# Modelling a nanobody against Collinsella HPr

The binder covers a mostly helical face of the phosphocarrier protein HPr from Collinsella. Small alanines and hydrophobic methionine, leucine and valine side chains share this surface with an arginine and a lysine, and a neighbouring loop presents a serine and a histidine. All structures here are computed, and every effect on binding is a judgement drawn from a predicted interface, not a measurement.

Target sequence: MYSKTTTIVNASGLHARPAAVFAKQAGAYESKVTIRNITKASSALDATSMLSIMMLAAKQGDEVEIAAEGADEEKAVDELVQLLEDGCGE

Starting nanobody (VHH): QVQLVESGGGLVQAGGSLRLSCAASRSITGIVEMGWYRQAPGKQRELVADIDILGSTEYADSVKGRFTIARDNAKNTAYLQMNSLKPEDTAVYYCNAFGFGPTLYDLWGQGTQVTVSS

Co-folded model of the target and the binder:
Amino acid sequence: MYSKTTTIVNASGLHARPAAVFAKQAGAYESKVTIRNITKASSALDATSMLSIMMLAAKQGDEVEIAAEGADEEKAVDELVQLLEDGCGE
Amino acid sequence: QVQLVESGGGLVQAGGSLRLSCAASRSITGIVEMGWYRQAPGKQRELVADIDILGSTEYADSVKGRFTIARDNAKNTAYLQMNSLKPEDTAVYYCNAFGFGPTLYDLWGQGTQVTVSS
Repeated sequence: MYSKTTTIVNASGLHARPAAVFAKQAGAYESKVTIRNITKASSALDATSMLSIMMLAAKQGDEVEIAAEGADEEKAVDELVQLLEDGCGE
Repeated sequence: QVQLVESGGGLVQAGGSLRLSCAASRSITGIVEMGWYRQAPGKQRELVADIDILGSTEYADSVKGRFTIARDNAKNTAYLQMNSLKPEDTAVYYCNAFGFGPTLYDLWGQGTQVTVSS
């Protein structure tokens, strides 16, 4: 199991577009990937579910944790953290 | 192939109203956001309004209080009610649908002209 934290940079938070971009990429790994909103003390949710990501209510400046377990867990976490830091295409 | 089709554009006097509609040419699943963008000659395309599957909306500051976006989930149709129109609202208005089907998709309509005269 491997995990990292990062800060949400999107001005409107993890709304529909960035959530969908993130979920799509999270689904491309062999590892099971979860995300939780540390700032709002949420449970860890399925990172491949766009609706779950939107329900985190992660706003700009919130801290989130990305965790993965599987053969590519380090690649998955590192790349997904980078995707969040890049704004998920925004 | 799925295409978005806008309707309801046209010529209107300042202070008037128009209602734009946007529908897919065939059934489509997985839409997570629909929106309206506009482009005036010589300018970049800009967001006017969008609405996601949870009903959350976003508006450009220039249209807040005058424009309202709505979505009919059963028909996968988006509407833009444009009230108190001004000459500066003159543009081609484009419908956009962003979704998560087998792959991500980002569909655009051909645009509908809105012209607001003084």

Numbering is sequential along each chain and follows no antibody scheme. At the start, the binder's Glu33, Asn96 and Asp106 surround target Arg17. Its CDR3 lies across target Ala20, Val21, Ala23 and Lys24, while CDR1 and CDR2 reach target Met50, Leu51 and Met54. Each trial changes the binder and is compared with the parent, the best design so far.

## Trial 1: Phe98→Ser

Phe98, in CDR3, packs against target Arg17 and Ala20. With serine here, predicted binding deteriorates, and the parent stays. No reliable binding pose emerges. A small polar side chain probably cannot replace the broad surface that the ring lays against the helix.

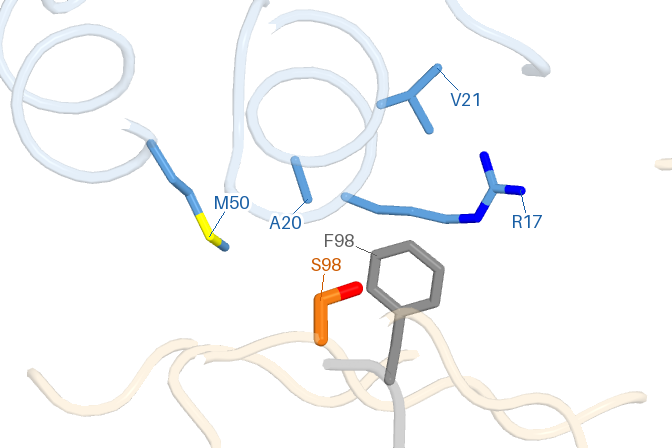
Phe98→Ser near target Arg17, Ala20, Val21 and Met50, with the old side chain in gray, the new one in orange and target residues in blue. Only one of the repeated predictions is pictured each time, with dashes for its possible hydrogen bonds; the text goes by what most predictions agree on, which may be fewer bonds.

## Trial 2: Asp52→Phe + Glu58→Tyr

In CDR2, Asp52 rests against target Met54 and Glu58 grazes target Ser12. The interface with this pair is likely worse than the parent's, so neither is kept. The model cannot place the binder with confidence. Two aromatic rings may crowd this edge, but their effects cannot be separated.

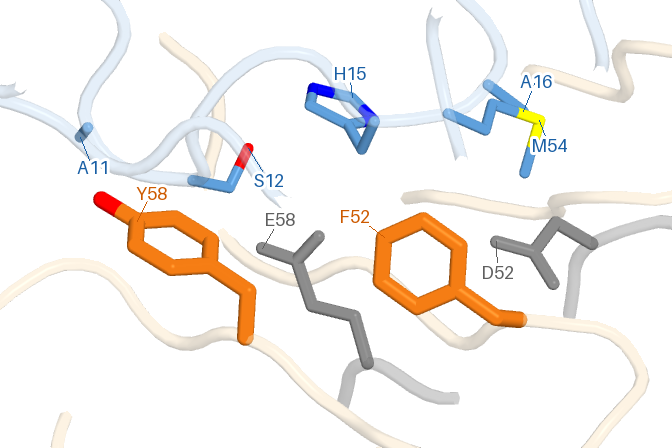
Asp52→Phe + Glu58→Tyr with target Ala11, Ser12, His15, Ala16 and Met54.

## Trial 3: Thr29→Asp

Thr29, in CDR1, has no lasting contact with the target. Introducing aspartate leaves predicted affinity about the same, and the parent stays. Asp29 also stays clear of HPr, which probably explains why the added charge matters little.

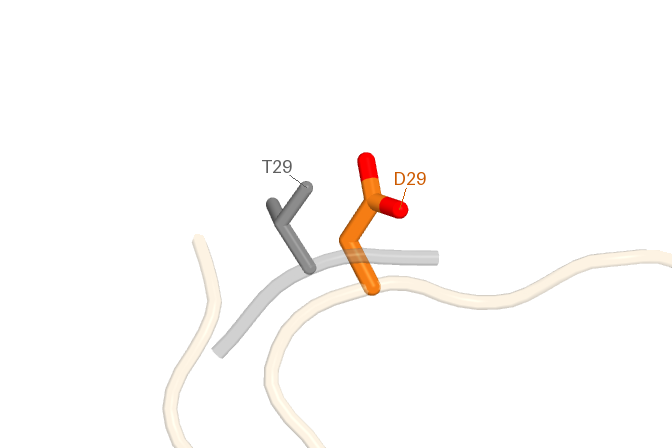
Thr29→Asp, with no target residue near enough to draw.

## Trial 4: Gly99→Ile

Gly99 sits between the two CDR3 phenylalanines and makes no steady target contact. Modelled binding improves greatly after the change, and this design becomes the parent.

Ile99 does not engage the target either, but its neighbours do more: Phe100 adds packing against target Ala20, and the backbone of Gly101 forms a hydrogen bond to target Lys24. A β-branched residue allows far fewer backbone shapes than glycine, so it may hold the loop in a form that fits the helix.

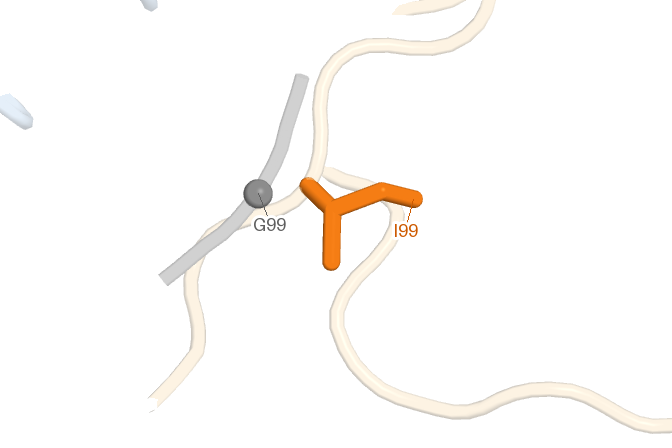
Gly99→Ile, with no target residue within drawing range.

## Trial 5: Pro102→Gln

Pro102, in CDR3, only brushes target Lys24. With glutamine, predicted binding is essentially unchanged, and the parent stays. Gln102 brushes the same lysine, suggesting that the proline ring is not needed to shape the loop.

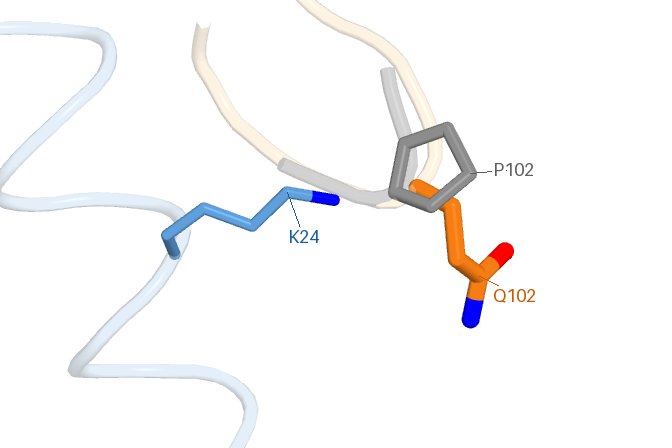
Pro102→Gln beside target Lys24.

## Trial 6: Glu58→Asp

In the current parent, Glu58 hydrogen-bonds to target Ser12. The interface with aspartate is likely on a par with the parent's, and the change is not kept. Asp58 makes the same bond, so the shorter acid appears to do the same job.

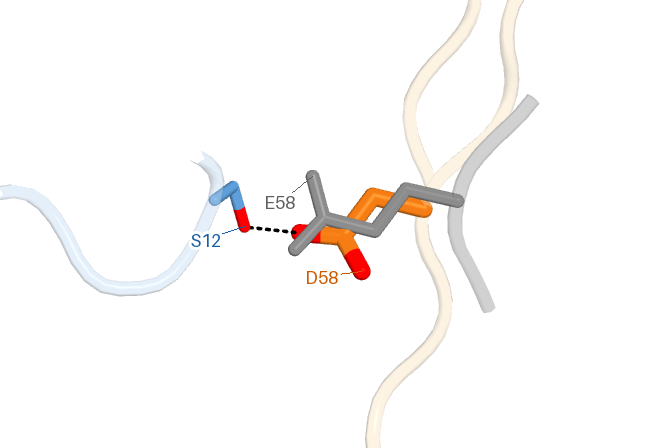
Glu58→Asp beside target Ser12.

## Trial 7: Phe98→Trp + Pro102→Gln

Phe98 lies against target Arg17 and Ala20, while Pro102 skims target Lys24. Introducing both changes sharply lowers predicted affinity, and the parent stays. No dependable pose is found. Gln102 alone is neutral in this same parent, which points to Trp98, whose larger ring may not fit the space phenylalanine occupies.

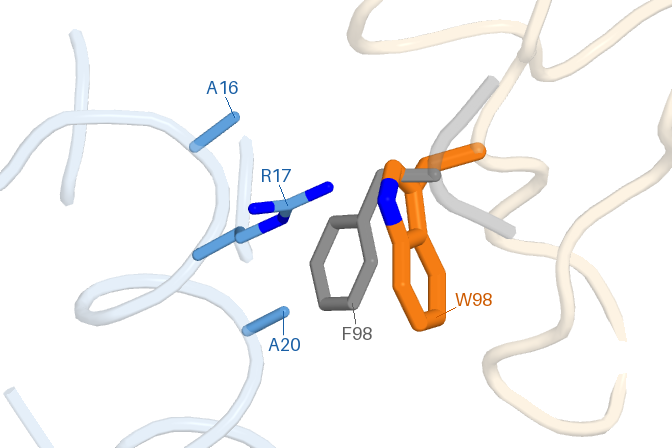
Phe98→Trp, one of the two changes, with target Ala16, Arg17 and Ala20.

## Trial 8: Glu58→Asn

This change removes the charge from the side chain that hydrogen-bonds to target Ser12. Modelled binding remains comparable, and Glu58 stays. Asn58 barely reaches the serine, so neither that bond nor the negative charge seems to contribute much.

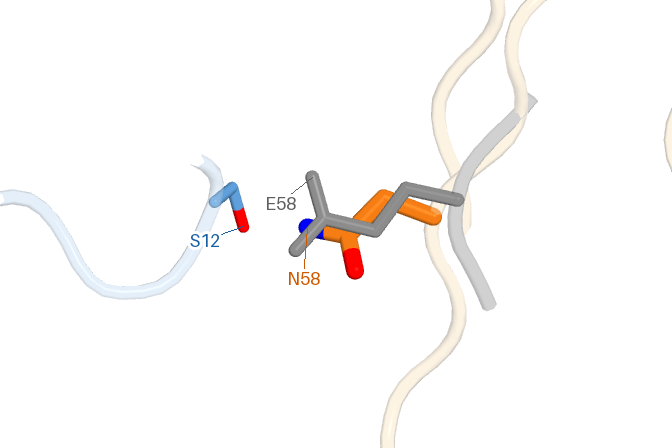
Glu58→Asn beside target Ser12.

## Trial 9: Phe98→Trp + Asp106→Leu

Both CDR3 residues meet target Arg17, Asp106 through a salt bridge and Phe98 through packing that extends to target Ala20. Predicted binding deteriorates severely, and the pair is dropped. The binder has no well-defined placement. Crowding by the tryptophan and loss of the charge pair are both plausible causes, and this trial cannot divide the blame.

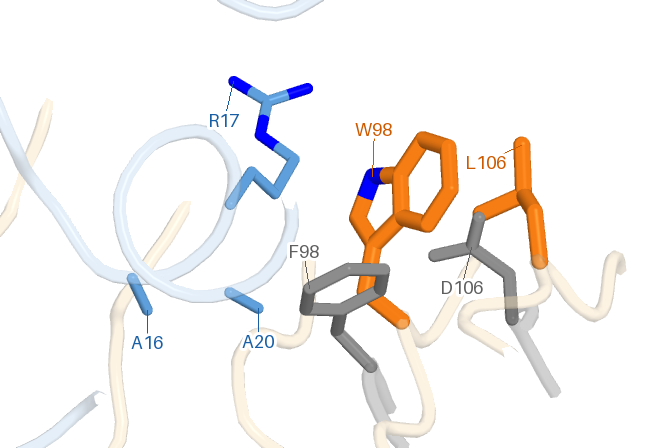
Phe98→Trp + Asp106→Leu with target Ala16, Arg17 and Ala20.

## Trial 10: Gly101→Leu

Gly101 hydrogen-bonds to target Lys24 through its backbone. The interface with leucine is likely much worse than the parent's, so glycine stays. Leu101 has no steady target contact, and the bond is gone. Although any residue has a backbone, presenting it to the lysine may require a turn that only glycine adopts easily.

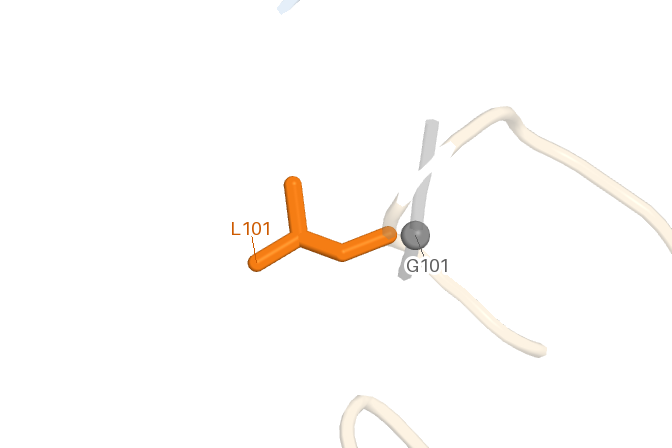
Gly101→Leu, with no target residue close enough to show.

## Trial 11: Pro102→Thr

Pro102 lies at the margin of the interface, just touching target Lys24. Introducing threonine leaves expected affinity about where it was, and the parent stays. Thr102 makes the same glancing contact, probably too slight for its hydroxyl or branching to matter.

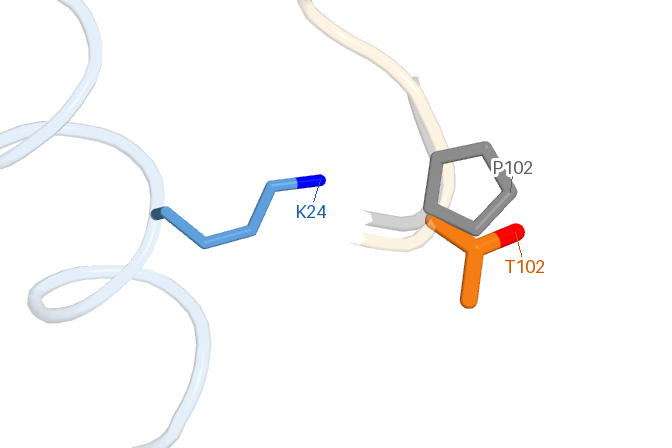
Pro102→Thr beside target Lys24.

## Trial 12: Asp106→Leu

Asp106, the CDR3 salt-bridge partner of target Arg17, is now changed alone. Modelled binding deteriorates steeply, and aspartate stays. Leu106 hardly touches the arginine, which picks up a hydrogen bond from the binder's framework residue Tyr37. That neutral partner apparently cannot replace a carboxylate, and this change alone could account for a large loss like that in trial 9.

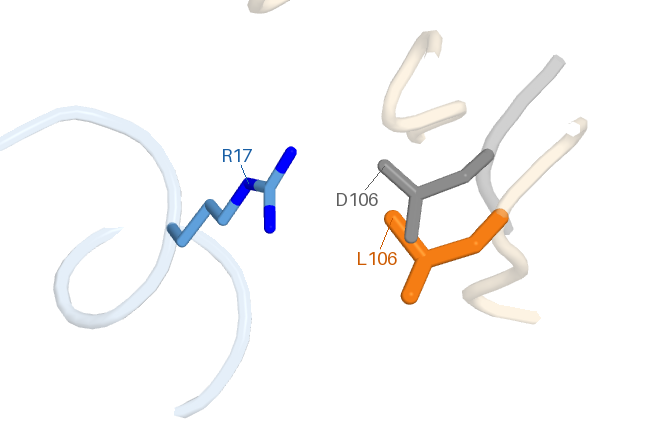
Asp106→Leu beside target Arg17.

## Trial 13: Glu58→Arg

This change reverses the charge of Glu58, the hydrogen-bond partner of target Ser12. Predicted binding improves, and Arg58 is carried forward in the new parent.

The arginine packs against target His15, although it also brings a positive charge close to target Arg17. Its long chain and flat guanidinium group suit contact with a histidine ring, a contact that glutamate, aspartate and asparagine do not make. This gain seems to outweigh any repulsion.

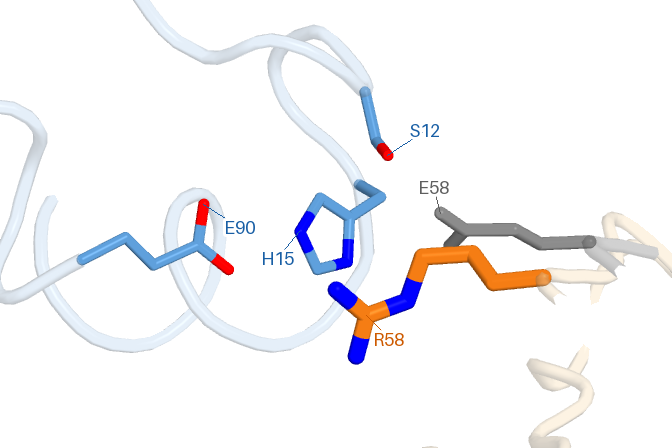
Glu58→Arg with target Ser12, His15 and Glu90.

## Trial 14: Gly101→Asn + Leu104→Val

Gly101 supplies the backbone bond to target Lys24, and Leu104 packs against target Ala20, Val21 and Lys24. The resulting interface is likely far worse than the parent's, and neither change is kept. Asn101 loses steady contact with the target, and the shorter Val104 reaches only Ala20. The lost bond echoes trial 10, but reduced packing may also contribute.

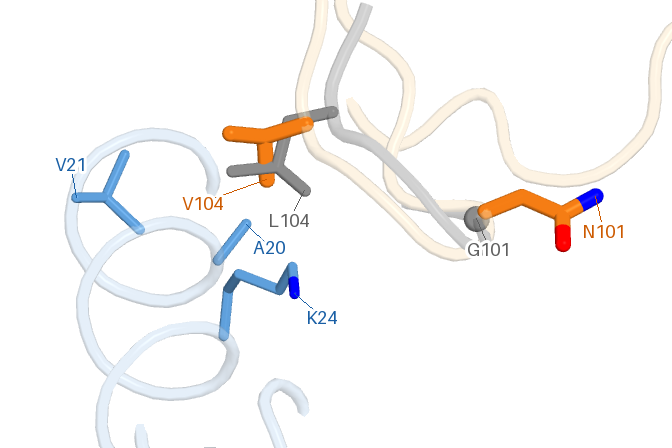
Gly101→Asn + Leu104→Val with target Ala20, Val21 and Lys24.

## Trial 15: Pro102→Leu

A larger hydrophobic side chain replaces Pro102, which grazes target Lys24. Predicted affinity is little changed, and the parent stays. Leu102 gains no real packing. With glutamine, threonine and leucine all behaving alike, this position appears to lie mostly outside the interface.

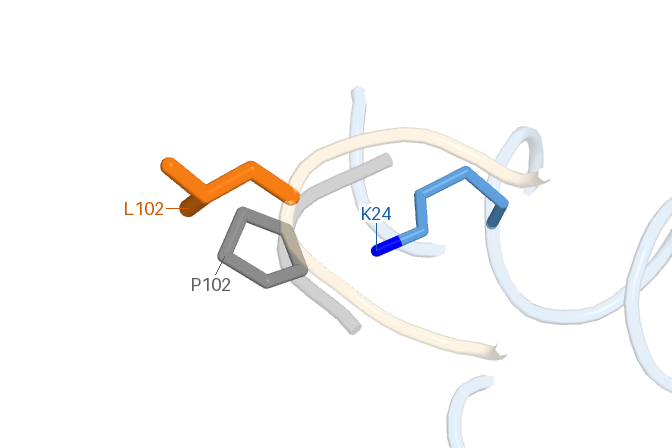
Pro102→Leu beside target Lys24.

## Trial 16: Leu54→Ile

In this parent, Leu54 of CDR2 packs against target Leu51 and Met54. Modelled binding remains comparable after the change, and leucine stays. Ile54 keeps the methionine contact but loses Leu51, suggesting that this hydrophobic patch tolerates some variation in side-chain shape.

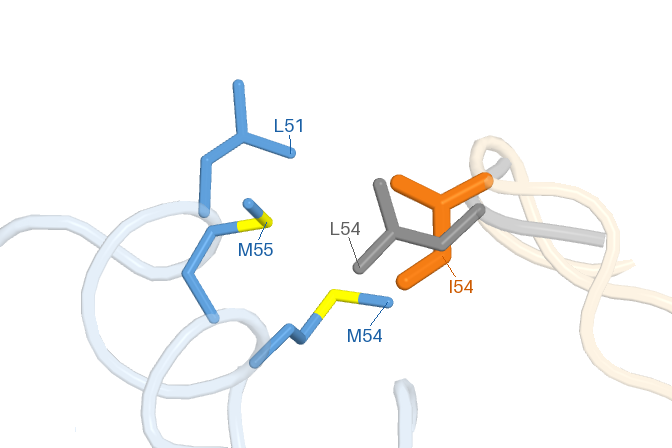
Leu54→Ile with target Leu51, Met54 and Met55.

## Trial 17: Thr29→Asp + Phe100→Trp

Thr29 has no steady target contact, while Phe100 packs against target Ala20, Ala23, Lys24 and Met50. With the pair, predicted binding improves, and both changes enter the new parent.

Asp29 remains away from the target, and Trp100 touches the same residues as the phenylalanine. Elsewhere, the binder's Val32 gains packing against target Ala16 and Ala20, its Ile53 packs against target Leu51, and its Arg58 is no longer close to target Arg17. In exchange, Glu33 loses contact with target Ala16, and Phe98 with target Ala20.

The broader indole may cover the small alanines more fully and settle the binder slightly differently. Asp29 is neutral in an earlier parent, making Trp100 the likelier cause, but Trp100 is never tested alone.

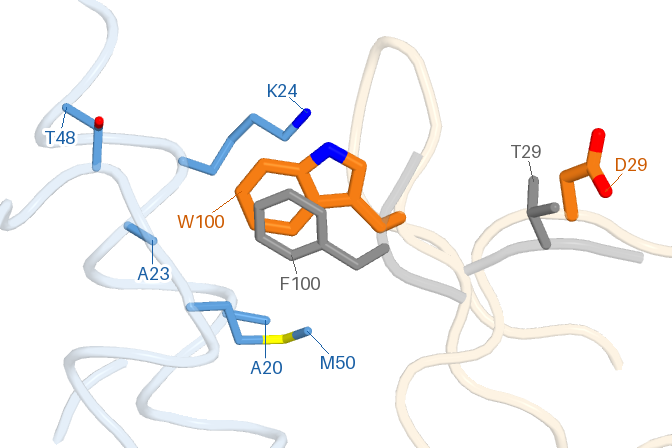
Thr29→Asp + Phe100→Trp with target Ala20, Ala23, Lys24, Thr48 and Met50.

## Trial 18: Arg58→Asn

Arg58 now both packs against and hydrogen-bonds to target His15. The interface with asparagine is likely much worse than the parent's, so arginine stays. Asn58 bonds to target Ser12 instead, apparently a poor substitute. The same residue is neutral in trial 8, probably because the glutamate it replaces there has no histidine contact to lose.

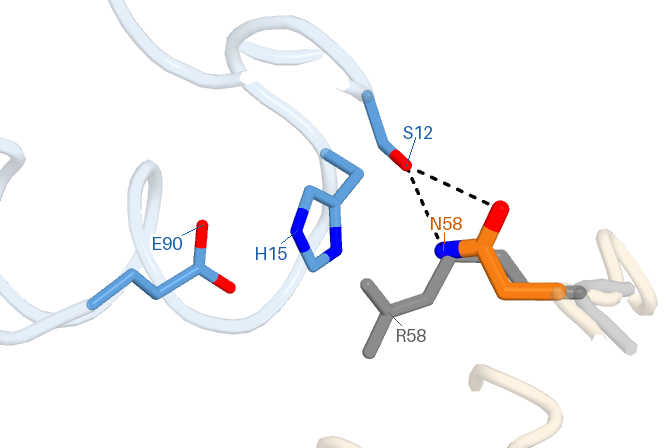
Arg58→Asn with target Ser12, His15 and Glu90.

## Trial 19: Glu33→Trp

Glu33, in CDR1, forms a salt bridge with target Arg17. Introducing tryptophan greatly decreases predicted affinity, and the parent stays. The model settles on no convincing pose. The change removes a negative partner of the arginine and adds bulk near the centre of the interface, and either could be responsible.

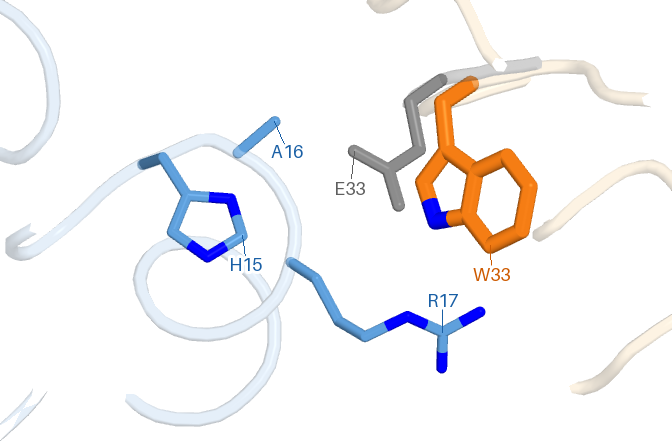
Glu33→Trp with target His15, Ala16 and Arg17.

## The final design

The best design overall comes from trial 17 and carries Thr29→Asp + Glu58→Arg + Gly99→Ile + Phe100→Trp. It is predicted to bind far better than the starting nanobody, with a confidently modelled interface.

Final sequence: QVQLVESGGGLVQAGGSLRLSCAASRSIDGIVEMGWYRQAPGKQRELVADIDILGSTRYADSVKGRFTIARDNAKNTAYLQMNSLKPEDTAVYYCNAFIWGPTLYDLWGQGTQVTVSS

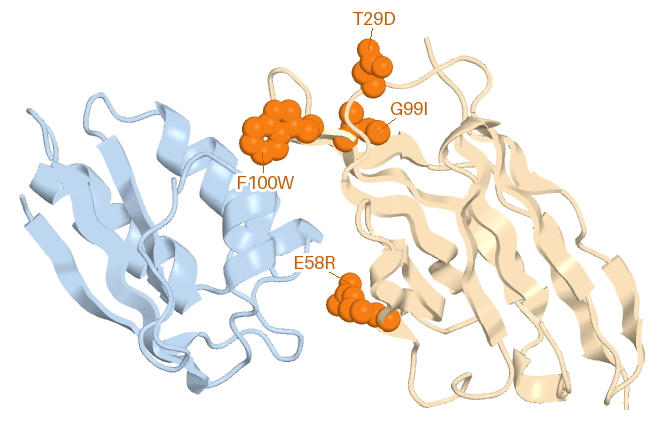
The whole final complex, with the target in pale blue, the binder in pale orange and the side chains that differ from the start as orange spheres.

## What this target wants from a binder

The predictions favor surrounding target Arg17 with acidic side chains at binder positions 33 and 106, with Asn96 adding a hydrogen bond and Phe98 packing against it. They disfavor hydrophobic replacements for either acid. At position 98, phenylalanine fares better than serine and, judging from paired changes, tryptophan.

Along the target helix from Ala20 to Lys24, they favor hydrophobic cover from a well-shaped CDR3. That means a large aromatic at binder position 100, probably best as tryptophan, and Leu104 reaching target Val21. Isoleucine at 99 appears to help indirectly, while position 101 is best left as glycine, preserving the backbone bond to Lys24.

Target Met50, Leu51 and Met54 are covered by the binder's Val32, Ile53 and Leu54, with isoleucine also tolerated at 54. At binder position 58, the predictions favor arginine reaching target His15 over shorter polar residues near Ser12, and they disfavor aromatics placed at 52 and 58 together. Binder positions 29 and 102 accept the replacements tried, with no predicted gain on their own.